# Mutating a helical minibinder against FliT

The target is the flagellar protein FliT from Castellaniella sp. Its binding site is a long surface built from several helices, with aromatic and aliphatic side chains interspersed with charged ones.

Target sequence: MNSPTHASAPSSPIPEARTLLQYQNIALLSGKMLSLARTYQWDDLLGVYGHYAEAVHDLKDLPSTAPANQHQTRRLLHRTLEHDARLRALLNPEIARLGHLLGHDRRKKSLLRQYGAPQPTPLA

The starting minibinder has 68 residues and two helices: DDEEFLKSFKEAIERAKKIKERIKKNPNSSSSERDEILYQLALIAIIEAFQEYLERQLRYRLEEIDDD

Co-folded model of the target and the binder:
Amino acid sequence: MNSPTHASAPSSPIPEARTLLQYQNIALLSGKMLSLARTYQWDDLLGVYGHYAEAVHDLKDLPSTAPANQHQTRRLLHRTLEHDARLRALLNPEIARLGHLLGHDRRKKSLLRQYGAPQPTPLA
Amino acid sequence: DDEEFLKSFKEAIERAKKIKERIKKNPNSSSSERDEILYQLALIAIIEAFQEYLERQLRYRLEEIDDD
């Protein structure tokens, strides 16, 4: 016999509000990451990126977006993806620049192989 | 496996932090300049390595909304 979850207690916060708040947080973090990358604050960027990665990962544990929130969620996702595309545009040339400055350093190959999971970008 | 993703990501961050700690111990050596460049490359490489996975998760959510 399953203990009834008292779903008849509707005064609890709507679970879909938690999901919308998470998309708001993700969009906020993605904008902060872009701002930090534009000013080359790589240490701070990595910290914020960790929070961003956890927030995106945690979406799988949240309810699906309610129909009433779909329009706003779509806007937040597009904004996040736009920030992501601009962030990548800043990261790609910086990887190339730093790799060139290291030259023949053997630690460069080891580092890129080591941090390349799960899908490393090939060096060329 | 999703749990392996976060574990791998956090381990990569911890390894990069160890490079920074070594730089702090020997700030004036000639190797510290190359170590600083290596550290910055590690930070950006970590972000690059995990960026595709996170983008796929976000696009999956967008596609689910657009299907309905």
């Amino acid at each position: 016999m399953n203990s009834p979850t008292h779903a008849s207690a509707p005064s609890s916060p709507i679970p879909e509000a938690r999901t919308l708040l998470q998309y708001q947080n993700i969009a906020l973090l993605s904008g902060k990451m872009l701002s930090l990358a534009r000013t080359y604050q790589w240490d701070d960027l990595l910290g914020v990126y960790g929070h961003y990665a956890e927030a995106v990962h945690d979406l799988k544990d949240l309810p699906s977006t309610a129909p009433a929130n779909q329009h706003q969620t779509r806007r937040l996702l597009h904004r996040t993806l736009e920030h992501d595309a601009r962030l990548r545009a800043l990261l790609n040339p910086e990887i190339a620049r730093l790799g060139h400055l290291l030259g023949h350093d053997r630690r460069k190959k080891s580092l890129l192989r080591q941090y390349g999971a799960p899908q490393p970008t090939p060096l060329a | 496996d999703d749990e392996e993703f976060l574990k791998s990501f956090k381990e990569a961050i911890e390894r990069a932090k160890k490079i920074k700690e070594r730089i702090k111990k020997n700030p004036n050596s000639s190797s510290s300049e190359r170590d600083e460049i290596l550290y910055q490359l590690a930070l950006i490489a970590i972000i690059e390595a995990f960026q595709e996975y996170l983008e796929r998760q976000l696009r999956y959510r967008l596609e689910e909304i657009d299907d309905d």

All structures and binding effects described here are computational predictions rather than laboratory measurements. Each variant is built on and compared with the current lead, initially the starting design. Mutated positions always belong to the binder.

## Glutamate 3 to aspartate

As a variant of the current lead, glutamate 3 to aspartate is predicted to be an equally effective binder. The glutamate, early in helix 1, only grazes target His57, and the shorter aspartate makes no lasting contact. There seems little to lose, and the lead stays unchanged.

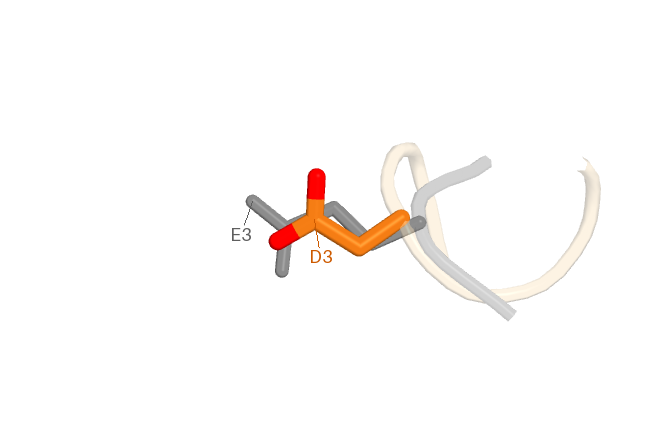
Glutamate 3 to aspartate, with the old side chain gray and the new one orange; target residues, blue in other close-ups, are too distant to appear. These views use one predicted model apiece and draw its polar contacts as dashes; the text counts only contacts that most of the models share.

## Isoleucine 44 to leucine and leucine 54 to histidine

If isoleucine 44 to leucine and leucine 54 to histidine are engineered into helix 2, the target is expected to find the binder a comparable partner. Leu44 covers the same target residues as its isomer: Trp42, Leu91, Glu94 and Ile95. His54 keeps the leucine's neighbours and hydrogen-bonds to target Tyr49, while binder Gln51 loses its side-chain bond to that tyrosine. These changes may offset each other, and neither mutation is kept.

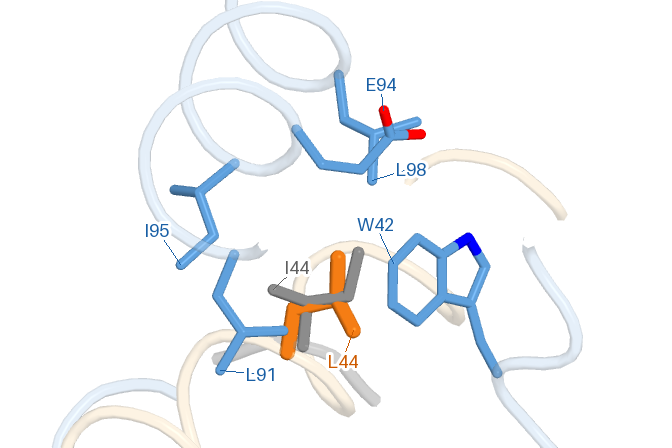
Isoleucine 44 to leucine beside target Trp42, Leu91, Glu94 and Ile95.

## Glutamine 51 to isoleucine

The complex bearing glutamine 51 to isoleucine is predicted to be about as tight as the current lead's. Midway along helix 2, the glutamine side chain hydrogen-bonds to target Tyr49 and Asp84. Isoleucine cannot, and instead rests against target Asp84 and Leu87. Exchanging polar bonds for nonpolar contact appears to be an even trade, and Gln51 stays.

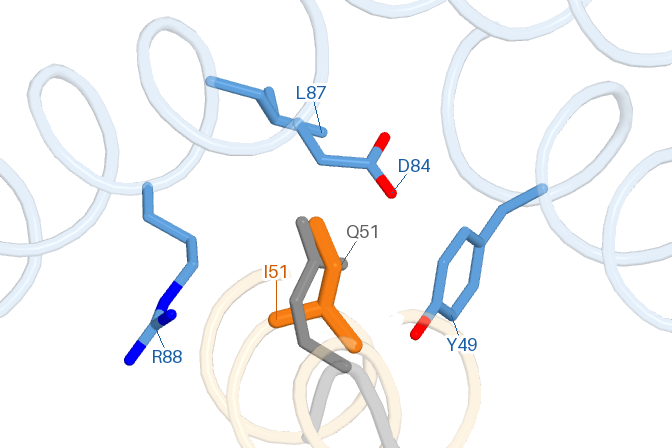
Glutamine 51 to isoleucine among target Tyr49, Asp84, Leu87 and Arg88.

## Isoleucine 37 to valine

After isoleucine 37 to valine, the binder is predicted to hold the target about as tightly as the current lead does. Both side chains, early in helix 2, reach target Leu98, Leu101 and Leu102, so this leucine patch apparently does not need the extra carbon. The lead keeps Ile37.

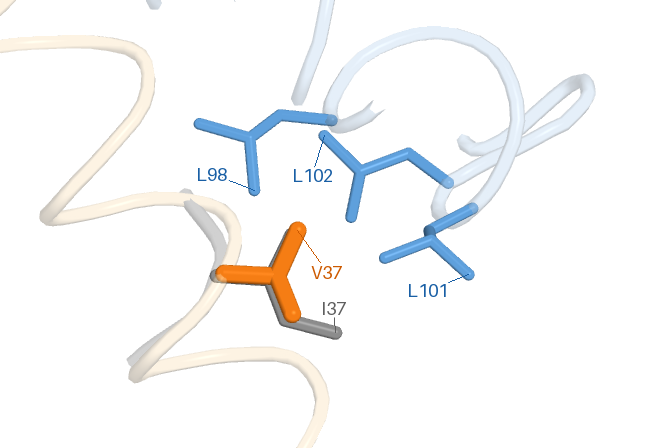
Isoleucine 37 to valine facing target Leu98, Leu101 and Leu102.

## Arginine 15 to glutamate and leucine 43 to isoleucine

The binder bearing arginine 15 to glutamate and leucine 43 to isoleucine is computed to engage the target more tightly than the current lead does. In helix 1, Arg15 touches target Gln114, whereas Glu15 has no stable partner. In helix 2, Ile43 meets target Trp42 and Leu46, as the leucine does. Its different branching may suit that hydrophobic patch, but the contacts do not explain the gain or single out either mutation. Both are carried forward.

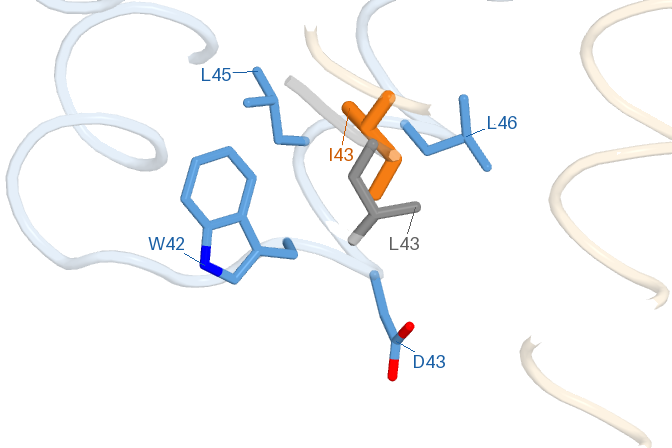
Leucine 43 to isoleucine beside target Trp42, Asp43, Leu45 and Leu46.

## Lysine 20 to isoleucine and glutamine 40 to asparagine

In predicted binding, lysine 20 to isoleucine with glutamine 40 to asparagine makes the binder inferior to the current lead. Lys20, in helix 1, forms a salt bridge with target Asp43 that isoleucine cannot replace. In helix 2, the shorter Asn40 still touches target Trp42 but no longer reaches Leu98. Either loss could matter, and the pair is discarded.

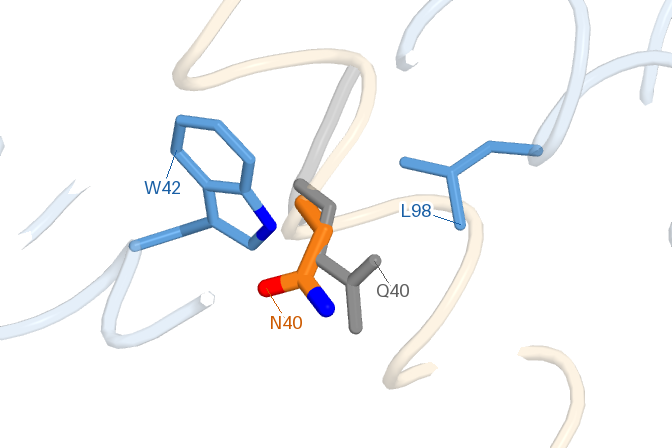
Glutamine 40 to asparagine with target Trp42 and Leu98.

## Leucine 6 to phenylalanine and glutamine 51 to glycine

The variant combining leucine 6 to phenylalanine and glutamine 51 to glycine is predicted to be a stronger binder than the current lead. In helix 1, Leu6 touches only target His57, while the broader ring spans Ala53, Glu54 and His57. Gly51 gives up the glutamine's side-chain hydrogen bonds and meets target Tyr49 through a backbone bond. The ring may bury more surface, and glycine may let helix 2 settle more comfortably, but their contributions cannot be separated here. Both join the lead.

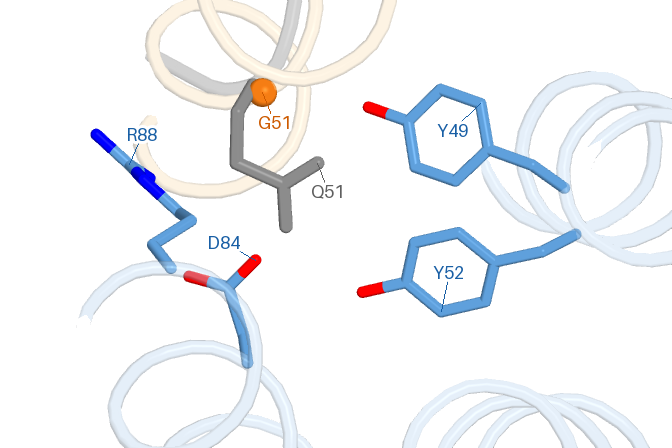
Glutamine 51 to glycine near target Tyr49, Tyr52, Asp84 and Arg88.

## Glutamine 57 to leucine and arginine 61 to valine

If glutamine 57 to leucine and arginine 61 to valine are built into helix 2, the target is expected to find an essentially unchanged partner. Gln57 only brushes target Val56, whereas leucine lies against Val56 and Lys60. Val61 retains the arginine's contact with target Tyr23 and swaps Leu59 for Leu77. The added hydrophobicity brings no evident benefit, and neither mutation is kept.

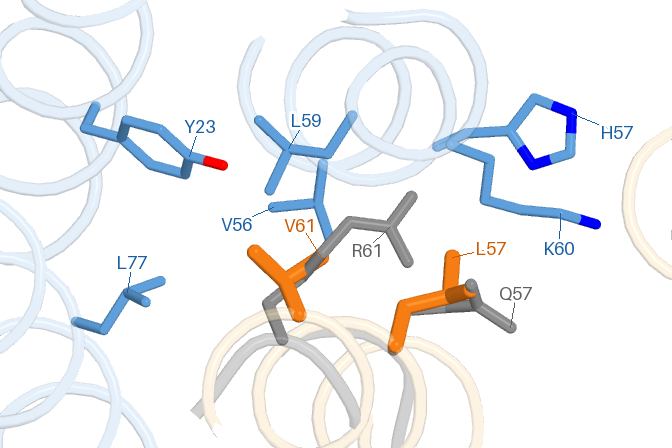
Glutamine 57 to leucine and arginine 61 to valine with target Tyr23, Val56, Leu59, Lys60 and Leu77.

## Leucine 54 to phenylalanine

The modelled complex bearing leucine 54 to phenylalanine is likely tighter than the current lead's. The ring keeps the leucine's contacts with target Tyr49, Ala53 and Val56, though not Tyr52. A turn further along helix 2, binder Leu58 picks up target Thr80, while binder Ile47 and Gly51 lose their backbone hydrogen bonds to Tyr49.

Because this mutation comes alone, the gain is its own. A large nonpolar ring plausibly covers this hydrophobic patch better than leucine, which would also fit the lack of gain in the variant carrying the smaller, more polar histidine. Phe54 is carried forward.

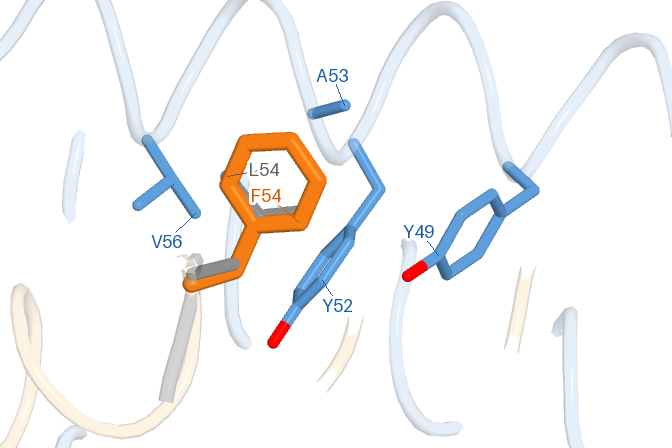
Leucine 54 to phenylalanine against target Tyr49, Tyr52, Ala53 and Val56.

## Glutamate 3 to aspartate, revisited

After glutamate 3 to aspartate, the binder is computed to hold on about as tightly as the current lead does. In this background Glu3 hydrogen-bonds to target His57 and forms a salt bridge with Lys60. Aspartate preserves both interactions, suggesting that either length of acid serves. Glu3 stays.

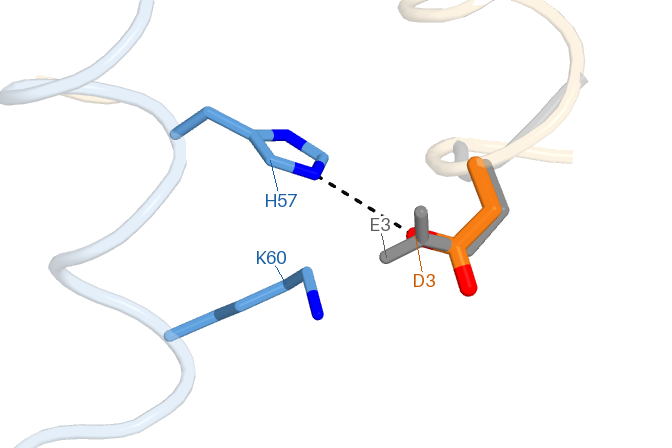
Glutamate 3 to aspartate beside target His57 and Lys60.

## Glutamine 40 to asparagine and glycine 51 to isoleucine

The binder bearing glutamine 40 to asparagine and glycine 51 to isoleucine is predicted to engage the target less tightly than the current lead does. Asn40 again loses target Leu98. Gly51 only skims target Tyr49 and Arg88, whereas Ile51 gains a backbone bond to Tyr49 and presses against Asp84 and Leu87. Nonpolar bulk beside a carboxylate may be costly relative to glycine, even though isoleucine matches glutamine in the starting design. The pair is discarded.

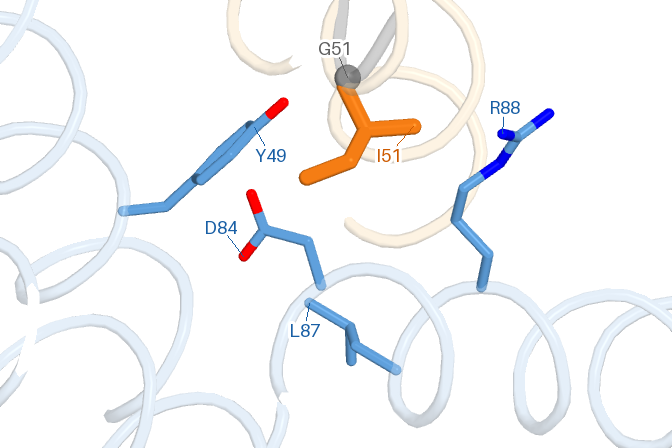
Glycine 51 to isoleucine among target Tyr49, Asp84, Leu87 and Arg88.

## Lysine 24 to arginine

In predicted binding, lysine 24 to arginine leaves the binder on par with the current lead. This helix 1 position keeps its positive charge, and neither side chain makes sustained contact with the target. The lead retains lysine.

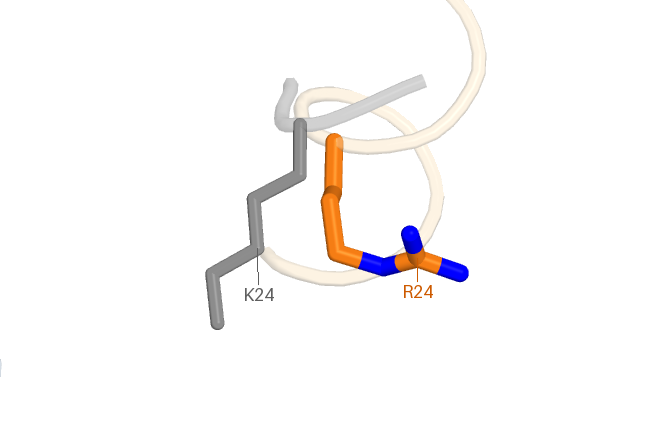
Lysine 24 to arginine, with no target residue near enough to draw.

## Lysine 24 to arginine and glutamine 40 to asparagine

The variant pairing lysine 24 to arginine with glutamine 40 to asparagine is expected to be as effective a binder as the current lead. Arg24 stays off the interface, and Asn40 keeps target Trp42 while losing Leu98. That loss therefore looks tolerable, pointing to the mutations at binder positions 20 and 51 as the likelier causes of the earlier setbacks. The lead is unchanged.

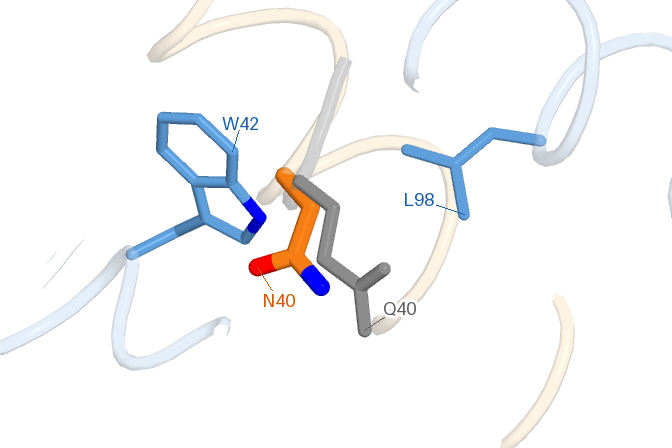
Glutamine 40 to asparagine near target Trp42 and Leu98.

## Isoleucine 13 to tyrosine and glycine 51 to isoleucine

If isoleucine 13 to tyrosine and glycine 51 to isoleucine are introduced, the target is predicted to find a looser partner. Tyr13, in helix 1, keeps the isoleucine's contact with target Leu46 and adds Gly50. Ile51 again sits against target Asp84, and again binder Tyr39 loses target Leu46 while binder Ile43 loses target Leu45. This repetition suggests that bulk at position 51 shifts helix 2, although Tyr13 may contribute. Neither is kept.

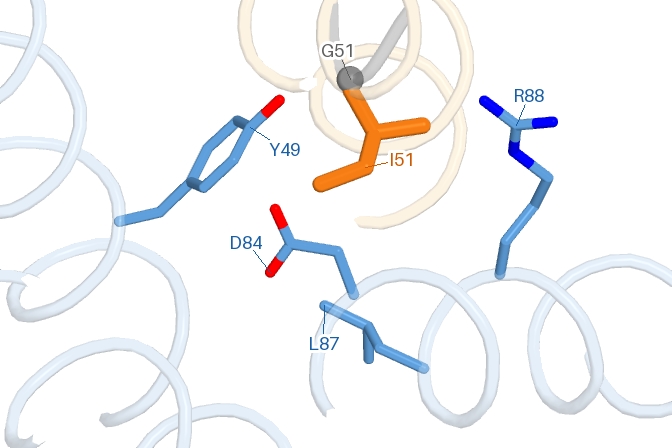
Glycine 51 to isoleucine beside target Tyr49, Asp84, Leu87 and Arg88.

## Phenylalanine 6 to glutamine and isoleucine 43 to tyrosine

The complex bearing phenylalanine 6 to glutamine and isoleucine 43 to tyrosine is predicted to be far looser than the current lead's. Gln6 hydrogen-bonds to target His57 but gives up the ring's coverage of Ala53 and Glu54, and binder Glu3 loses its bonds to target His57 and Lys60. Tyr43 keeps the isoleucine's neighbours, target Trp42, Leu45 and Leu46, and even hydrogen-bonds to the backbone of those leucines. Lost nonpolar surface at position 6, crowding at position 43, or both may outweigh the new bonds. The pair is discarded.

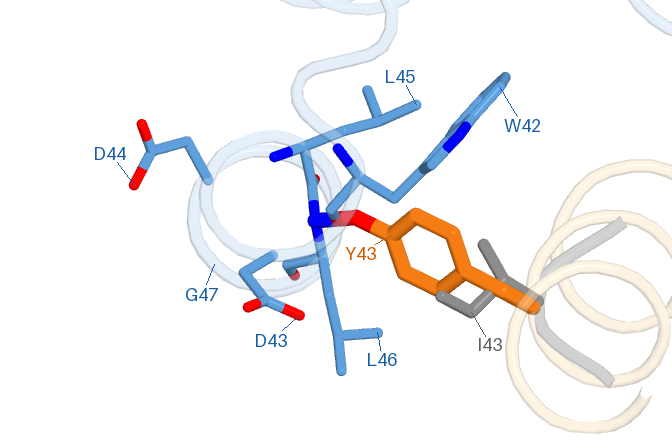
Isoleucine 43 to tyrosine near target Trp42, Leu45 and Leu46, with the old binder superimposed on the new pose.

## Glutamine 40 to asparagine and isoleucine 44 to methionine

After glutamine 40 to asparagine and isoleucine 44 to methionine, the binder is expected to hold the target about as tightly as the current lead does. Asn40 once more lets go of target Leu98. The flexible Met44 retains the isoleucine's contacts with target Trp42, Leu91 and Ile95 and extends to Glu94, so this patch seems to accept several aliphatic shapes. Neither mutation is kept.

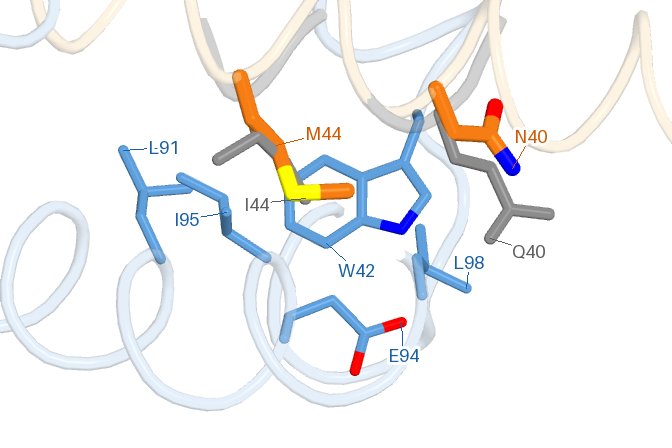
Isoleucine 44 to methionine and glutamine 40 to asparagine with target Trp42, Leu91, Glu94, Ile95 and Leu98.

## The final design and what FliT favors

The best design carries leucine 6 to phenylalanine, arginine 15 to glutamate, leucine 43 to isoleucine, glutamine 51 to glycine and leucine 54 to phenylalanine. It is predicted to bind far better than the start, with a confidently modelled interface.

Final sequence: DDEEFFKSFKEAIEEAKKIKERIKKNPNSSSSERDEILYQLAIIAIIEAFGEYFERQLRYRLEEIDDD

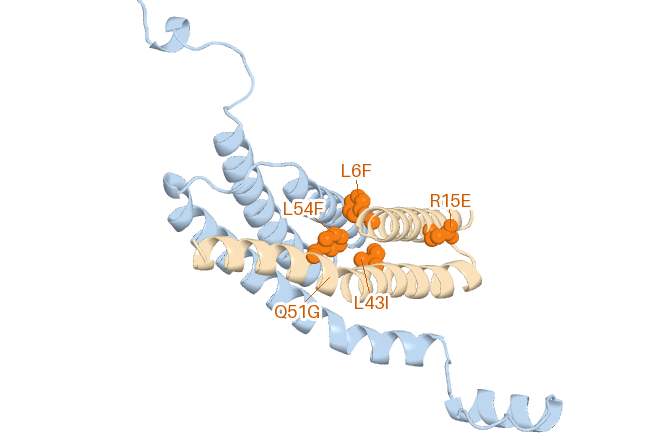
The final complex, with the target pale blue, the binder pale orange and side chains that differ from the start as orange spheres.

The predictions favor a long hydrophobic face on helix 2. Binder Ile37, Leu38 and Leu41 cover the target's Ile95 to Leu102 stretch, binder Ile43, Ile44 and Ile47 cover the region around target Trp42 and Leu91, and binder Leu58 and Leu62 meet target Leu77. The clearest single preference is phenylalanine at position 54, against target Tyr49, Ala53 and Val56. Phenylalanine at 6, isoleucine at 43 and glycine at 51 are also favored, on evidence from paired mutations.

Around that core, the models pair an acid at binder position 3 with target Lys60, and binder Lys20 with target Asp43. Conservative changes at binder positions 3, 24, 37, 40 and 44 appear to matter little. The predictions argue for caution in removing Lys20's charge, against replacing Gly51 with a bulky branched residue, and most strongly against combining a polar glutamine at 6 with a large tyrosine at 43.